# Antibody Fv mutants against nucleoid-associated protein YbaB

Target, YbaB from Mycobacteriaceae: MSECRGDPRQWIREYQDRLEVLGQRAQYVQQTVGLVRGHAKDDVGVAVTVGSGGRIEALDLDESTLSMDARDLSAIITRTIAAAQVNAASQIHSTLHDLTGDGPAMDYVKGYLDGGHLGEGDHLGPDS

Starting Fv, with its heavy chain (HC) and light chain (LC) each numbered sequentially: VH: QVQLVQSGAEVKKPGASVKVSCKASGYSFTAYGIHWVRQAPGQGLEWMGRILIYLGDTKYAPRLQDRVTMTRDTSTSTVYMELSSLRSEDTAVYYCARAETDGIDYWGQGTTVTVSS VL: DVVMTQSPLSLPVTLGQPASISCKSSQSVTDEHGISLLNWFQQRPGQSPRRLIYWGSLRASGVPDRFSGSGSGTDFTLKISRVEAEDVGVYYCMQYDEYPHTFGQGTRLEIK

Predicted complex (target, then binder):
């Protein structure tokens, strides 16, 4: 018994199943990117951790930094934060490429939706 | 914009000392470290040590630590490297280089030191 | 000291062809956060070294996209996708994870 692909009810079920897979994949991508943390440290004794959005989550100072002039320490902290944000951005770029750039689900979605492009992800541009 | 300009070539006899200067411009001098790297003729690169400018804190390569001294003058934005008890194998081009979290990022033009009898 | 071993030491390449340079460290130079404390430098004849790659894989500002770095832990690779005449020179890896910082022996790239 061969199945005929002209049945509207079967087509609707297949479409709904594909939408569920897309939703699960989108949630997985969002959760995975949200776990990314950027890190950097400076030889002077400053270390920074940022979240995936660039929010500072930790700032660690060695005891030796407490004798520094405040302006110099502020400058070092600021550039270490920037470096941690570059690190986070690099990891997010790699993570998005691994999860979305080669996924057969994205190829399938494009073919299924025919003539429409629904938020096909380009790489995030460089953050400033 | 970042520039490291080194002092001119030196010719020395064995047993003498040499002091090479490195003047920095285009950035906040005290917020970075300066490294020194040398290259003998036809040879590779050898790390000599570094100075963290604000504190004056130094680290030297163990092979050189009894002969090398690094200092800075924050008023002139200048780092100095002095190598004593010179030998013929100290003939090299000496580079200063800036460093931060990304490693070494900018290099000076180099200073040729020739040690010959 | 961390020993950095490059191969090959001499690399003749035909213009427009790819080139690949290996750098191996005697111990891991990748930290607990996955950051590789490894630079790649290019030294053209008669010039100071120039930074190409930092953290093992990120291109420095102004470096053409035909240069790429990869690897982690103890094994690193610099690739040039299409060699140009201006790429002639010596290429060095350097670890800055531990003191003393150490360089590979250098790889001389020549156009054949």
């Amino acid at each position: 018994m061969s199945e005929c692909r002209g049945d509207p009810r079967q087509w609707i079920r297949e479409y709904q199943d594909r939408l569920e897979v897309l939703g699960q994949r989108a949630q997985y991508v969002q959760q995975t990117v949200g776990l990314v943390r950027g890190h950097a440290k400076d030889d002077v004794g400053v270390a920074v951790t940022v979240g995936s959005g660039g929010r500072i989550e930790a700032l660690d100072l060695d005891e030796s930094t407490l004798s520094m002039d405040a302006r110099d320490l502020s400058a070092i902290i600021t550039r270490t934060i920037a470096a941690a944000q570059v690190n986070a951005a690099s990891q997010i770029h790699s993570t998005l490429h691994d999860l979305t750039g080669d996924g057969p689900a994205m190829d399938y979605v494009k073919g299924y939706l025919d003539g429409g492009h629904l938020g096909e992800g380009d790489h995030l541009g460089p953050d400033s | 914009q970042v520039q490291l300009v080194q002092s001119g070539a030196e010719v020395k006899k064995p047993g003498a000392s040499v002091k090479v200067s490195c003047k920095a411009s285009g950035y906040s001098f005290t917020a970075y470290g300066i490294h020194w790297v040398r290259q003998a003729p036809g040879q590779g690169l050898e790390w000599m040590g570094r100075i963290l400018i604000y504190l004056g804190d130094t680290k030297y390569a163990p092979r050189l630590q009894d002969r090398v001294t690094m200092t800075r003058d924050t008023s002139t934005s200048t780092v100095y490297m002095e190598l004593s008890s010179l030998r013929s194998e100290d003939t090299a081009v000496y580079y200063c280089a800036r460093a931060e979290t990304d490693g070494i990022d900018y290099w000076g033009q180099g200073t040729t030191v020739t040690v010959s009898s | 000291d961390v020993v950095m071993t490059q191969s090959p030491l001499s690399l003749p390449v035909t213009l427009g062809q790819p080139a690949s340079i290996s750098c191996k460290s005697s111990q891991s130079v990748t930290d607990e956060h996955g950051i590789s404390l490894l630079n790649w430098f290019q030294q053209r004849p008669g010039q100071s070294p120039r930074r190409l790659i930092y953290w093992g894989s990120l291109r420095a500002s102004g470096v053409p996209d035909r240069f790429s770095g990869s690897g982690s832990g103890t094994d690193f690779t610099l690739k040039i996708s299409r060699v140009e005449a201006e790429d002639v020179g010596v290429y060095y890896c350097m670890q800055y994870d531990e003191y003393p910082h150490t360089f590979g022996q250098g790889t001389r790239l020549e156009i054949k």

All structures and effects on binding described here were computed, and none was measured in an experiment.

## HC Arg50 to Gly, HC Glu100 to Ser

Glycine in place of HC Arg50, with serine in place of HC Glu100, gave weaker predicted binding than the starting Fv, which remained the template. The original residues had formed salt bridges with target Asp43 and Arg79, respectively. The mutant could not be placed reliably, plausibly because both charge pairs were gone.

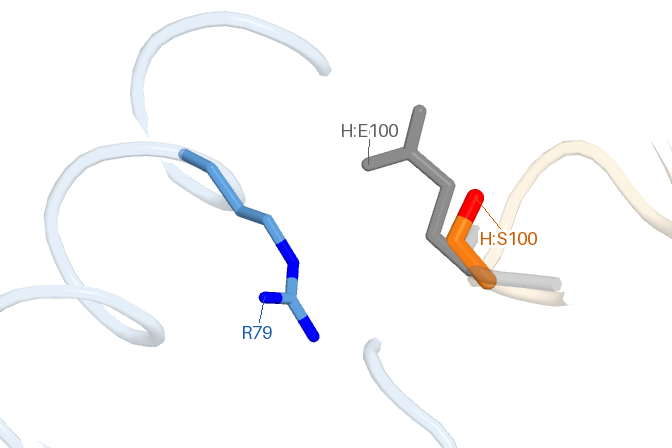
Serine (orange) in place of HC Glu100 (gray) near target Arg79 (blue), with the mutant laid onto the template's pose. These views use one predicted model apiece and draw its polar contacts as dashes; a bond that most other predictions lack is treated as absent in the text.

## HC Tyr54 to Arg

Predicted binding was weaker with arginine in place of HC Tyr54. This CDR-H2 tyrosine had rested against target Met68 and Asp69 and hydrogen-bonded to the latter's backbone. No dependable pose emerged for the mutant, suggesting that a flexible, positive side chain could not replace the ring, even beside an acidic residue.

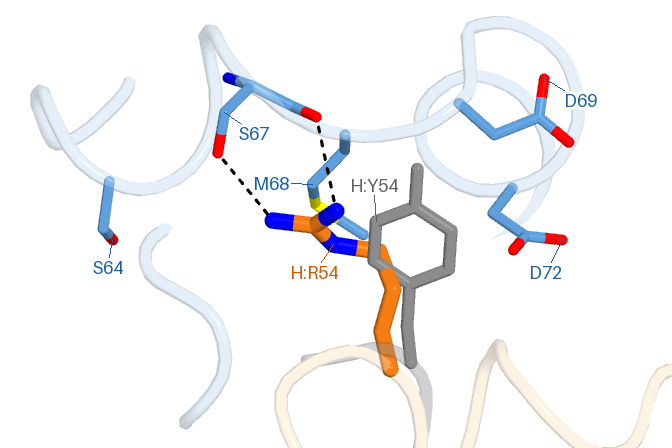
Arginine in place of HC Tyr54, with target Ser64, Ser67, Met68, Asp69 and Asp72.

## LC Glu32 to Lys, LC Tyr99 to His

Lysine in place of LC Glu32 and histidine in place of LC Tyr99 left predicted binding about level, and the template stood. LC position 32 made no consistent contact before or after. The pose shifted and the hydrogen bond from LC Tyr99 to target Asp43 disappeared, so that bond seemed dispensable.

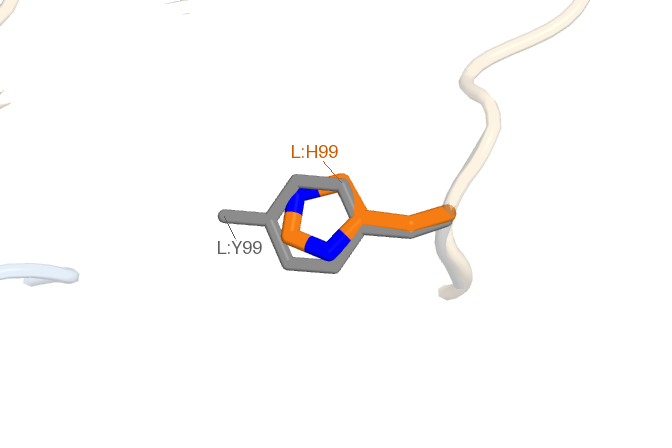
Histidine in place of LC Tyr99, with the template laid onto the new pose and no target residue near enough to draw.

## HC Thr30 to Lys, LC His33 to Gln

With lysine in place of HC Thr30 and glutamine in place of LC His33, predicted binding weakened. The threonine had hydrogen-bonded to target Asp72, while the histidine had lain against target His39. The mutant's placement was too uncertain to show which change did the harm.

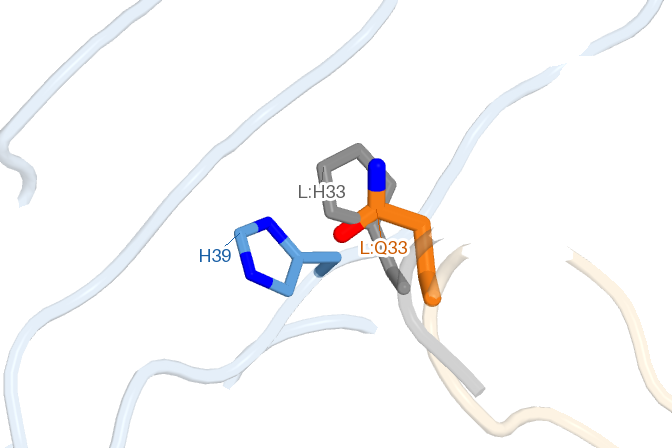
Glutamine in place of LC His33, with target His39.

## HC Thr30 to Arg, LC Leu37 to Tyr

Arginine in place of HC Thr30, together with tyrosine in place of LC Leu37, strengthened predicted binding, and this mutant became the template. In a shifted pose, the CDR-H1 arginine formed salt bridges with target Asp69 and Asp72, where threonine had only hydrogen-bonded to the latter. The CDR-L1 tyrosine lay against target Lys41, which leucine had not consistently reached. Either longer side chain could have supplied the gain.

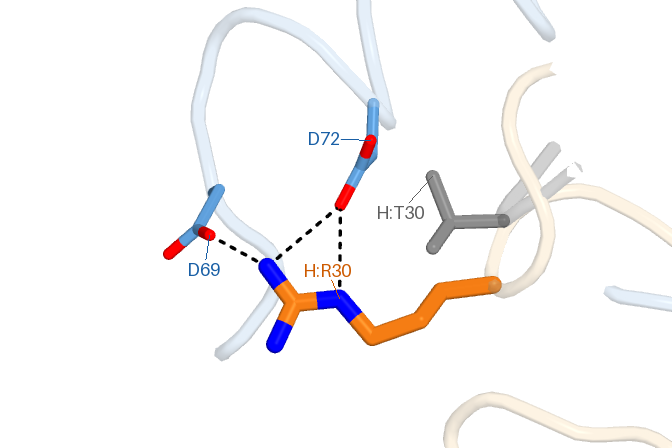
Arginine in place of HC Thr30, with target Asp69 and Asp72.

## LC Tyr37 to Arg, LC Arg59 to Val

The mutant with arginine in place of LC Tyr37 and valine in place of LC Arg59 was predicted to bind more weakly. The pose moved, and the new arginine only grazed target Lys41, where the ring had packed. Valine lost a faint contact with target Asp114. Repulsion between arginine and lysine was a plausible cause, though neither mutation was tested alone.

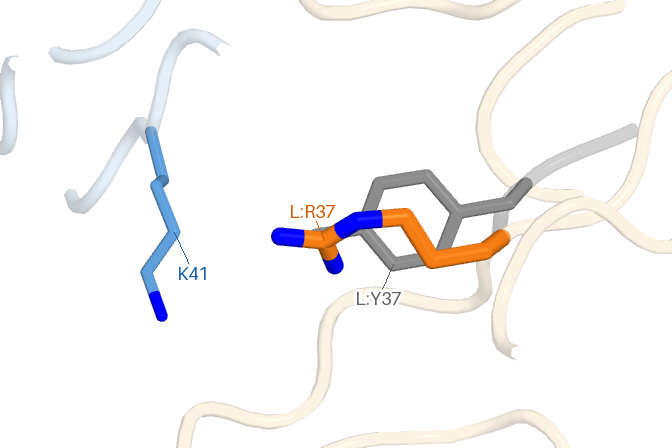
Arginine in place of LC Tyr37, with target Lys41.

## HC Thr101 to Glu, LC Trp55 to Phe

Glutamate in place of HC Thr101 and phenylalanine in place of LC Trp55 made predicted binding far weaker. The CDR-H3 threonine had sat against target Lys41 and Asp42, and the CDR-L2 tryptophan had covered Ala83, Val86 and Asn87 on a target helix. No reliable pose remained. Glutamate may have repelled target Asp42, or the smaller ring may have covered too little of the helix.

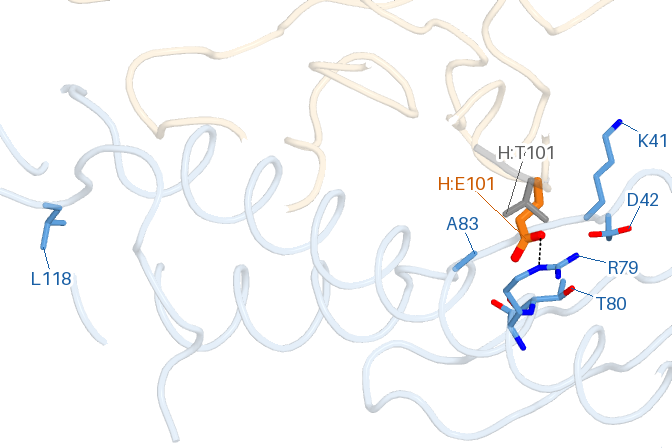
Glutamate in place of HC Thr101, with target Lys41, Asp42, Arg79, Thr80, Ala83 and Leu118.

## LC Tyr99 to Trp

Predicted binding grew stronger with tryptophan in place of LC Tyr99, which was carried into the template. This CDR-L3 position exchanged its hydrogen bond to target Asp43 for packing against the same residue. The pose also shifted, bringing HC Leu55 onto target Ser64. A broad ring apparently served better here than a hydroxyl, perhaps partly by reseating the Fv.

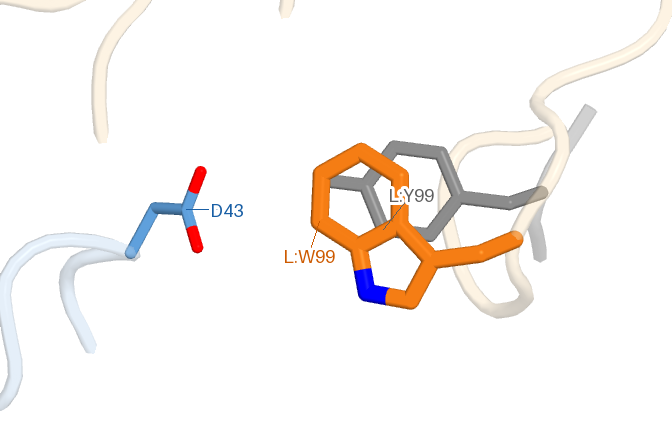
Tryptophan in place of LC Tyr99, with target Asp43.

## HC Arg50 to Tyr, HC Tyr54 to Gln

Tyrosine in place of HC Arg50, paired with glutamine in place of HC Tyr54, gave much weaker predicted binding. The salt bridge to target Asp43 dwindled to a glancing contact. Glutamine still met target Met68 but lost the ring's packing on target Asp69 and Asp72, along with both hydrogen bonds to Asp69. HC Leu52 also left target Asp43 and HC Thr101 left target Lys41, suggesting a wider loosening.

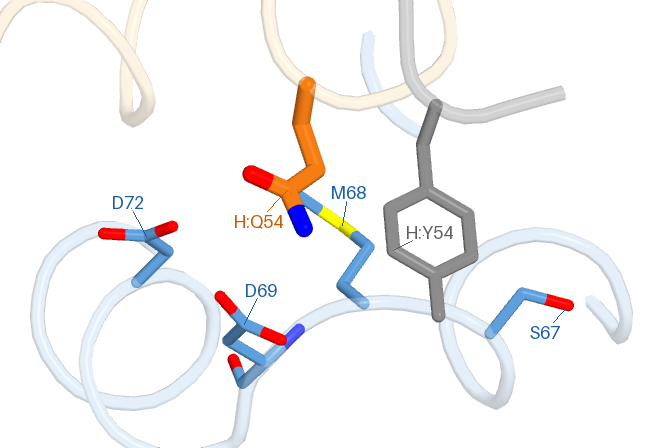
Glutamine in place of HC Tyr54, with target Ser67, Met68, Asp69 and Asp72.

## HC Tyr54 to Phe

Phenylalanine in place of HC Tyr54 made little difference to predicted binding and was not kept. The hydrogen bonds to target Asp69 vanished, while the ring settled against target Val44 and Met68. Aromatic packing therefore seemed to matter more than the hydroxyl.

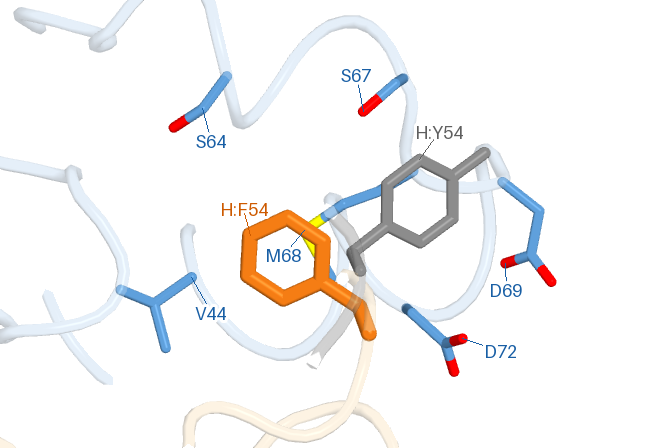
Phenylalanine in place of HC Tyr54, with target Val44, Ser64, Ser67, Met68, Asp69 and Asp72.

## LC Leu58 to Trp

With tryptophan in place of LC Leu58, predicted binding was far weaker. The CDR-L2 leucine had touched target Ser90, whereas tryptophan also reached target Val86 and His123 through Pro126. The pose shifted, however, and LC Trp55 lost target Val86. The added bulk may have displaced its neighbor, a loss the extra contacts apparently did not repay.

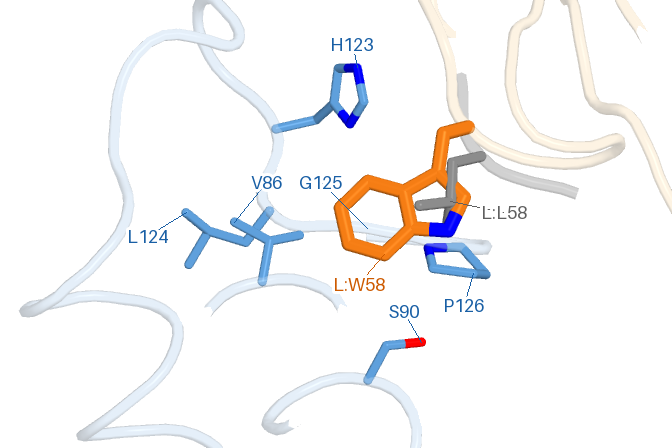
Tryptophan in place of LC Leu58, with target Val86, Ser90 and His123 through Pro126.

## HC Tyr32 to Leu, HC Leu55 to Met

Leucine in place of HC Tyr32 and methionine in place of HC Leu55 weakened predicted binding. The new leucine still lay against target Arg79, but methionine gave up target Ser64 and only brushed Ser67. Hydrogen bonds from the HC Ala31 backbone to target Arg79 and from HC Tyr54 to target Asp69 were also lost. One or both original side chains may have helped position these neighbors.

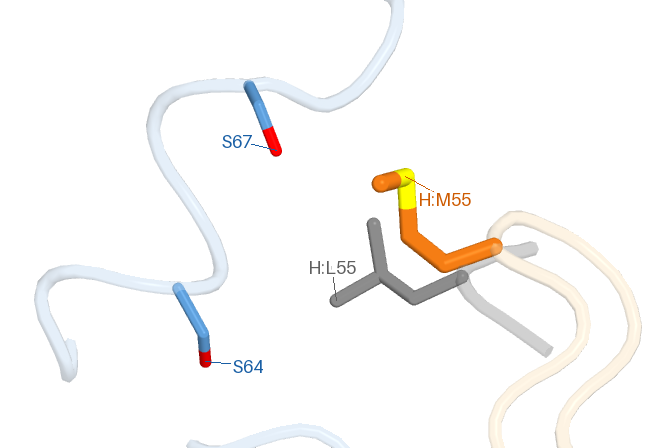
Methionine in place of HC Leu55, with target Ser64 and Ser67.

## HC Asp102 to Thr, LC Tyr54 to Phe

Threonine in place of HC Asp102, with phenylalanine in place of LC Tyr54, produced stronger predicted binding and a new template. The CDR-H3 aspartate had lacked a stable contact, and the framework tyrosine had only skimmed target Val86. In the shifted pose, both new residues and LC Trp55 gathered around target Leu118. Removing a charge and a hydroxyl probably suited this nonpolar loop residue, although the two contributions could not be separated.

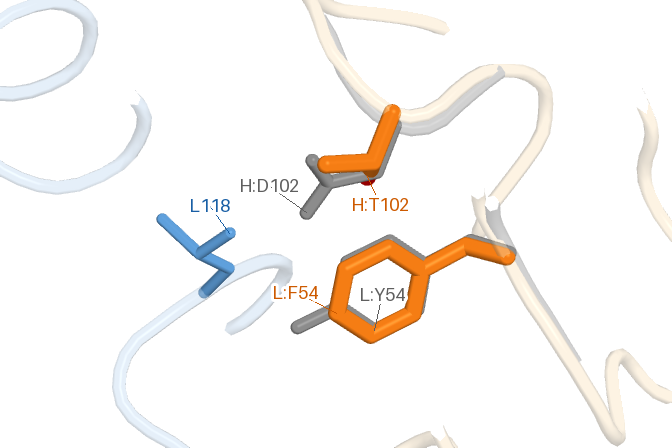
Phenylalanine in place of LC Tyr54 and threonine in place of HC Asp102 near target Leu118, with the earlier template laid onto the new pose.

## HC Tyr54 to Phe in the updated template

On this template, phenylalanine in place of HC Tyr54 left predicted binding essentially unchanged, and tyrosine stayed. The ring lay along target Ser67, Met68 and Asp69 without the hydrogen bond to the Asp69 backbone, again suggesting that the hydroxyl was optional.

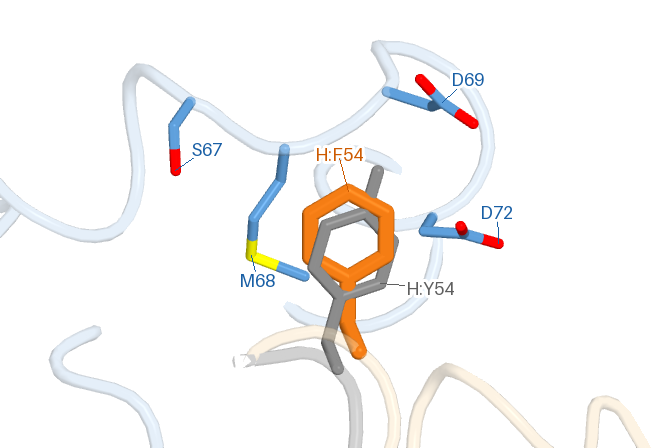
Phenylalanine in place of HC Tyr54, with target Ser67, Met68, Asp69 and Asp72.

## HC Leu52 to Pro, LC Phe54 to Met

Proline in place of HC Leu52 and methionine in place of LC Phe54 greatly weakened predicted binding. Proline lost the leucine's packing on target Asp43 and Val44, and the pose moved. Methionine scarcely reached target Leu118, which LC Trp55 also lost. Proline may have distorted CDR-H2, while flexible methionine may have been a poor substitute for a flat ring.

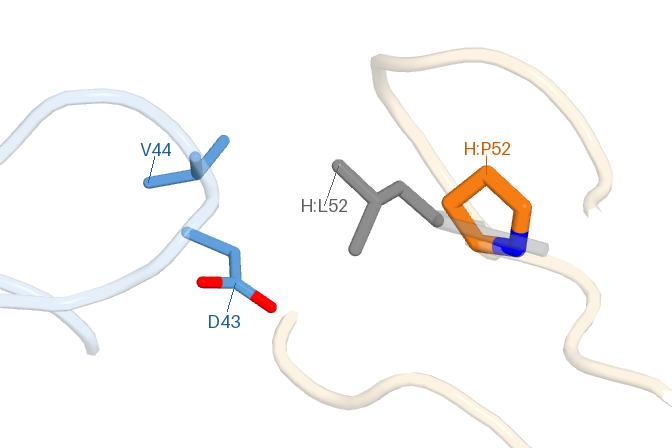
Proline in place of HC Leu52, with target Asp43 and Val44.

## The final template

The best design carried HC Arg30, HC Thr102, LC Tyr37, LC Phe54 and LC Trp99. Its predicted binding was far stronger than that of the starting Fv, and its interface was modelled with moderate confidence.

Final sequence: VH: QVQLVQSGAEVKKPGASVKVSCKASGYSFRAYGIHWVRQAPGQGLEWMGRILIYLGDTKYAPRLQDRVTMTRDTSTSTVYMELSSLRSEDTAVYYCARAETTGIDYWGQGTTVTVSS VL: DVVMTQSPLSLPVTLGQPASISCKSSQSVTDEHGISYLNWFQQRPGQSPRRLIFWGSLRASGVPDRFSGSGSGTDFTLKISRVEAEDVGVYYCMQYDEWPHTFGQGTRLEIK

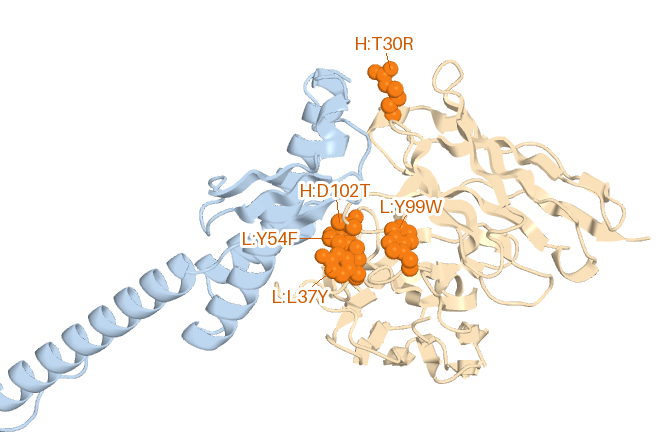
The final complex, with the target pale blue, the Fv pale orange and side chains that differ from the start as orange spheres.

## What the predictions favored against YbaB

Near the target's acidic residues, the predictions favored arginines: HC Arg30 facing Asp69 and Asp72, and HC Arg50 facing Asp43. Elsewhere they favored rings, with tyrosine or phenylalanine at HC position 54 on target Met68, LC Trp99 on target Asp43, LC Tyr37 on target Lys41, and LC Trp55 across the target helix at Val86. Uncharged packing completed the interface, with HC Thr102 and LC Phe54 around target Leu118, HC Leu52 on target Val44, and HC Thr101 beside target Lys41.

Single mutations argued against arginine at HC position 54 and tryptophan at LC position 58. Paired mutations argued, less directly, against removing HC Arg50, shrinking LC Trp55, putting proline at HC position 52, or setting like charges beside target Lys41 and Asp42.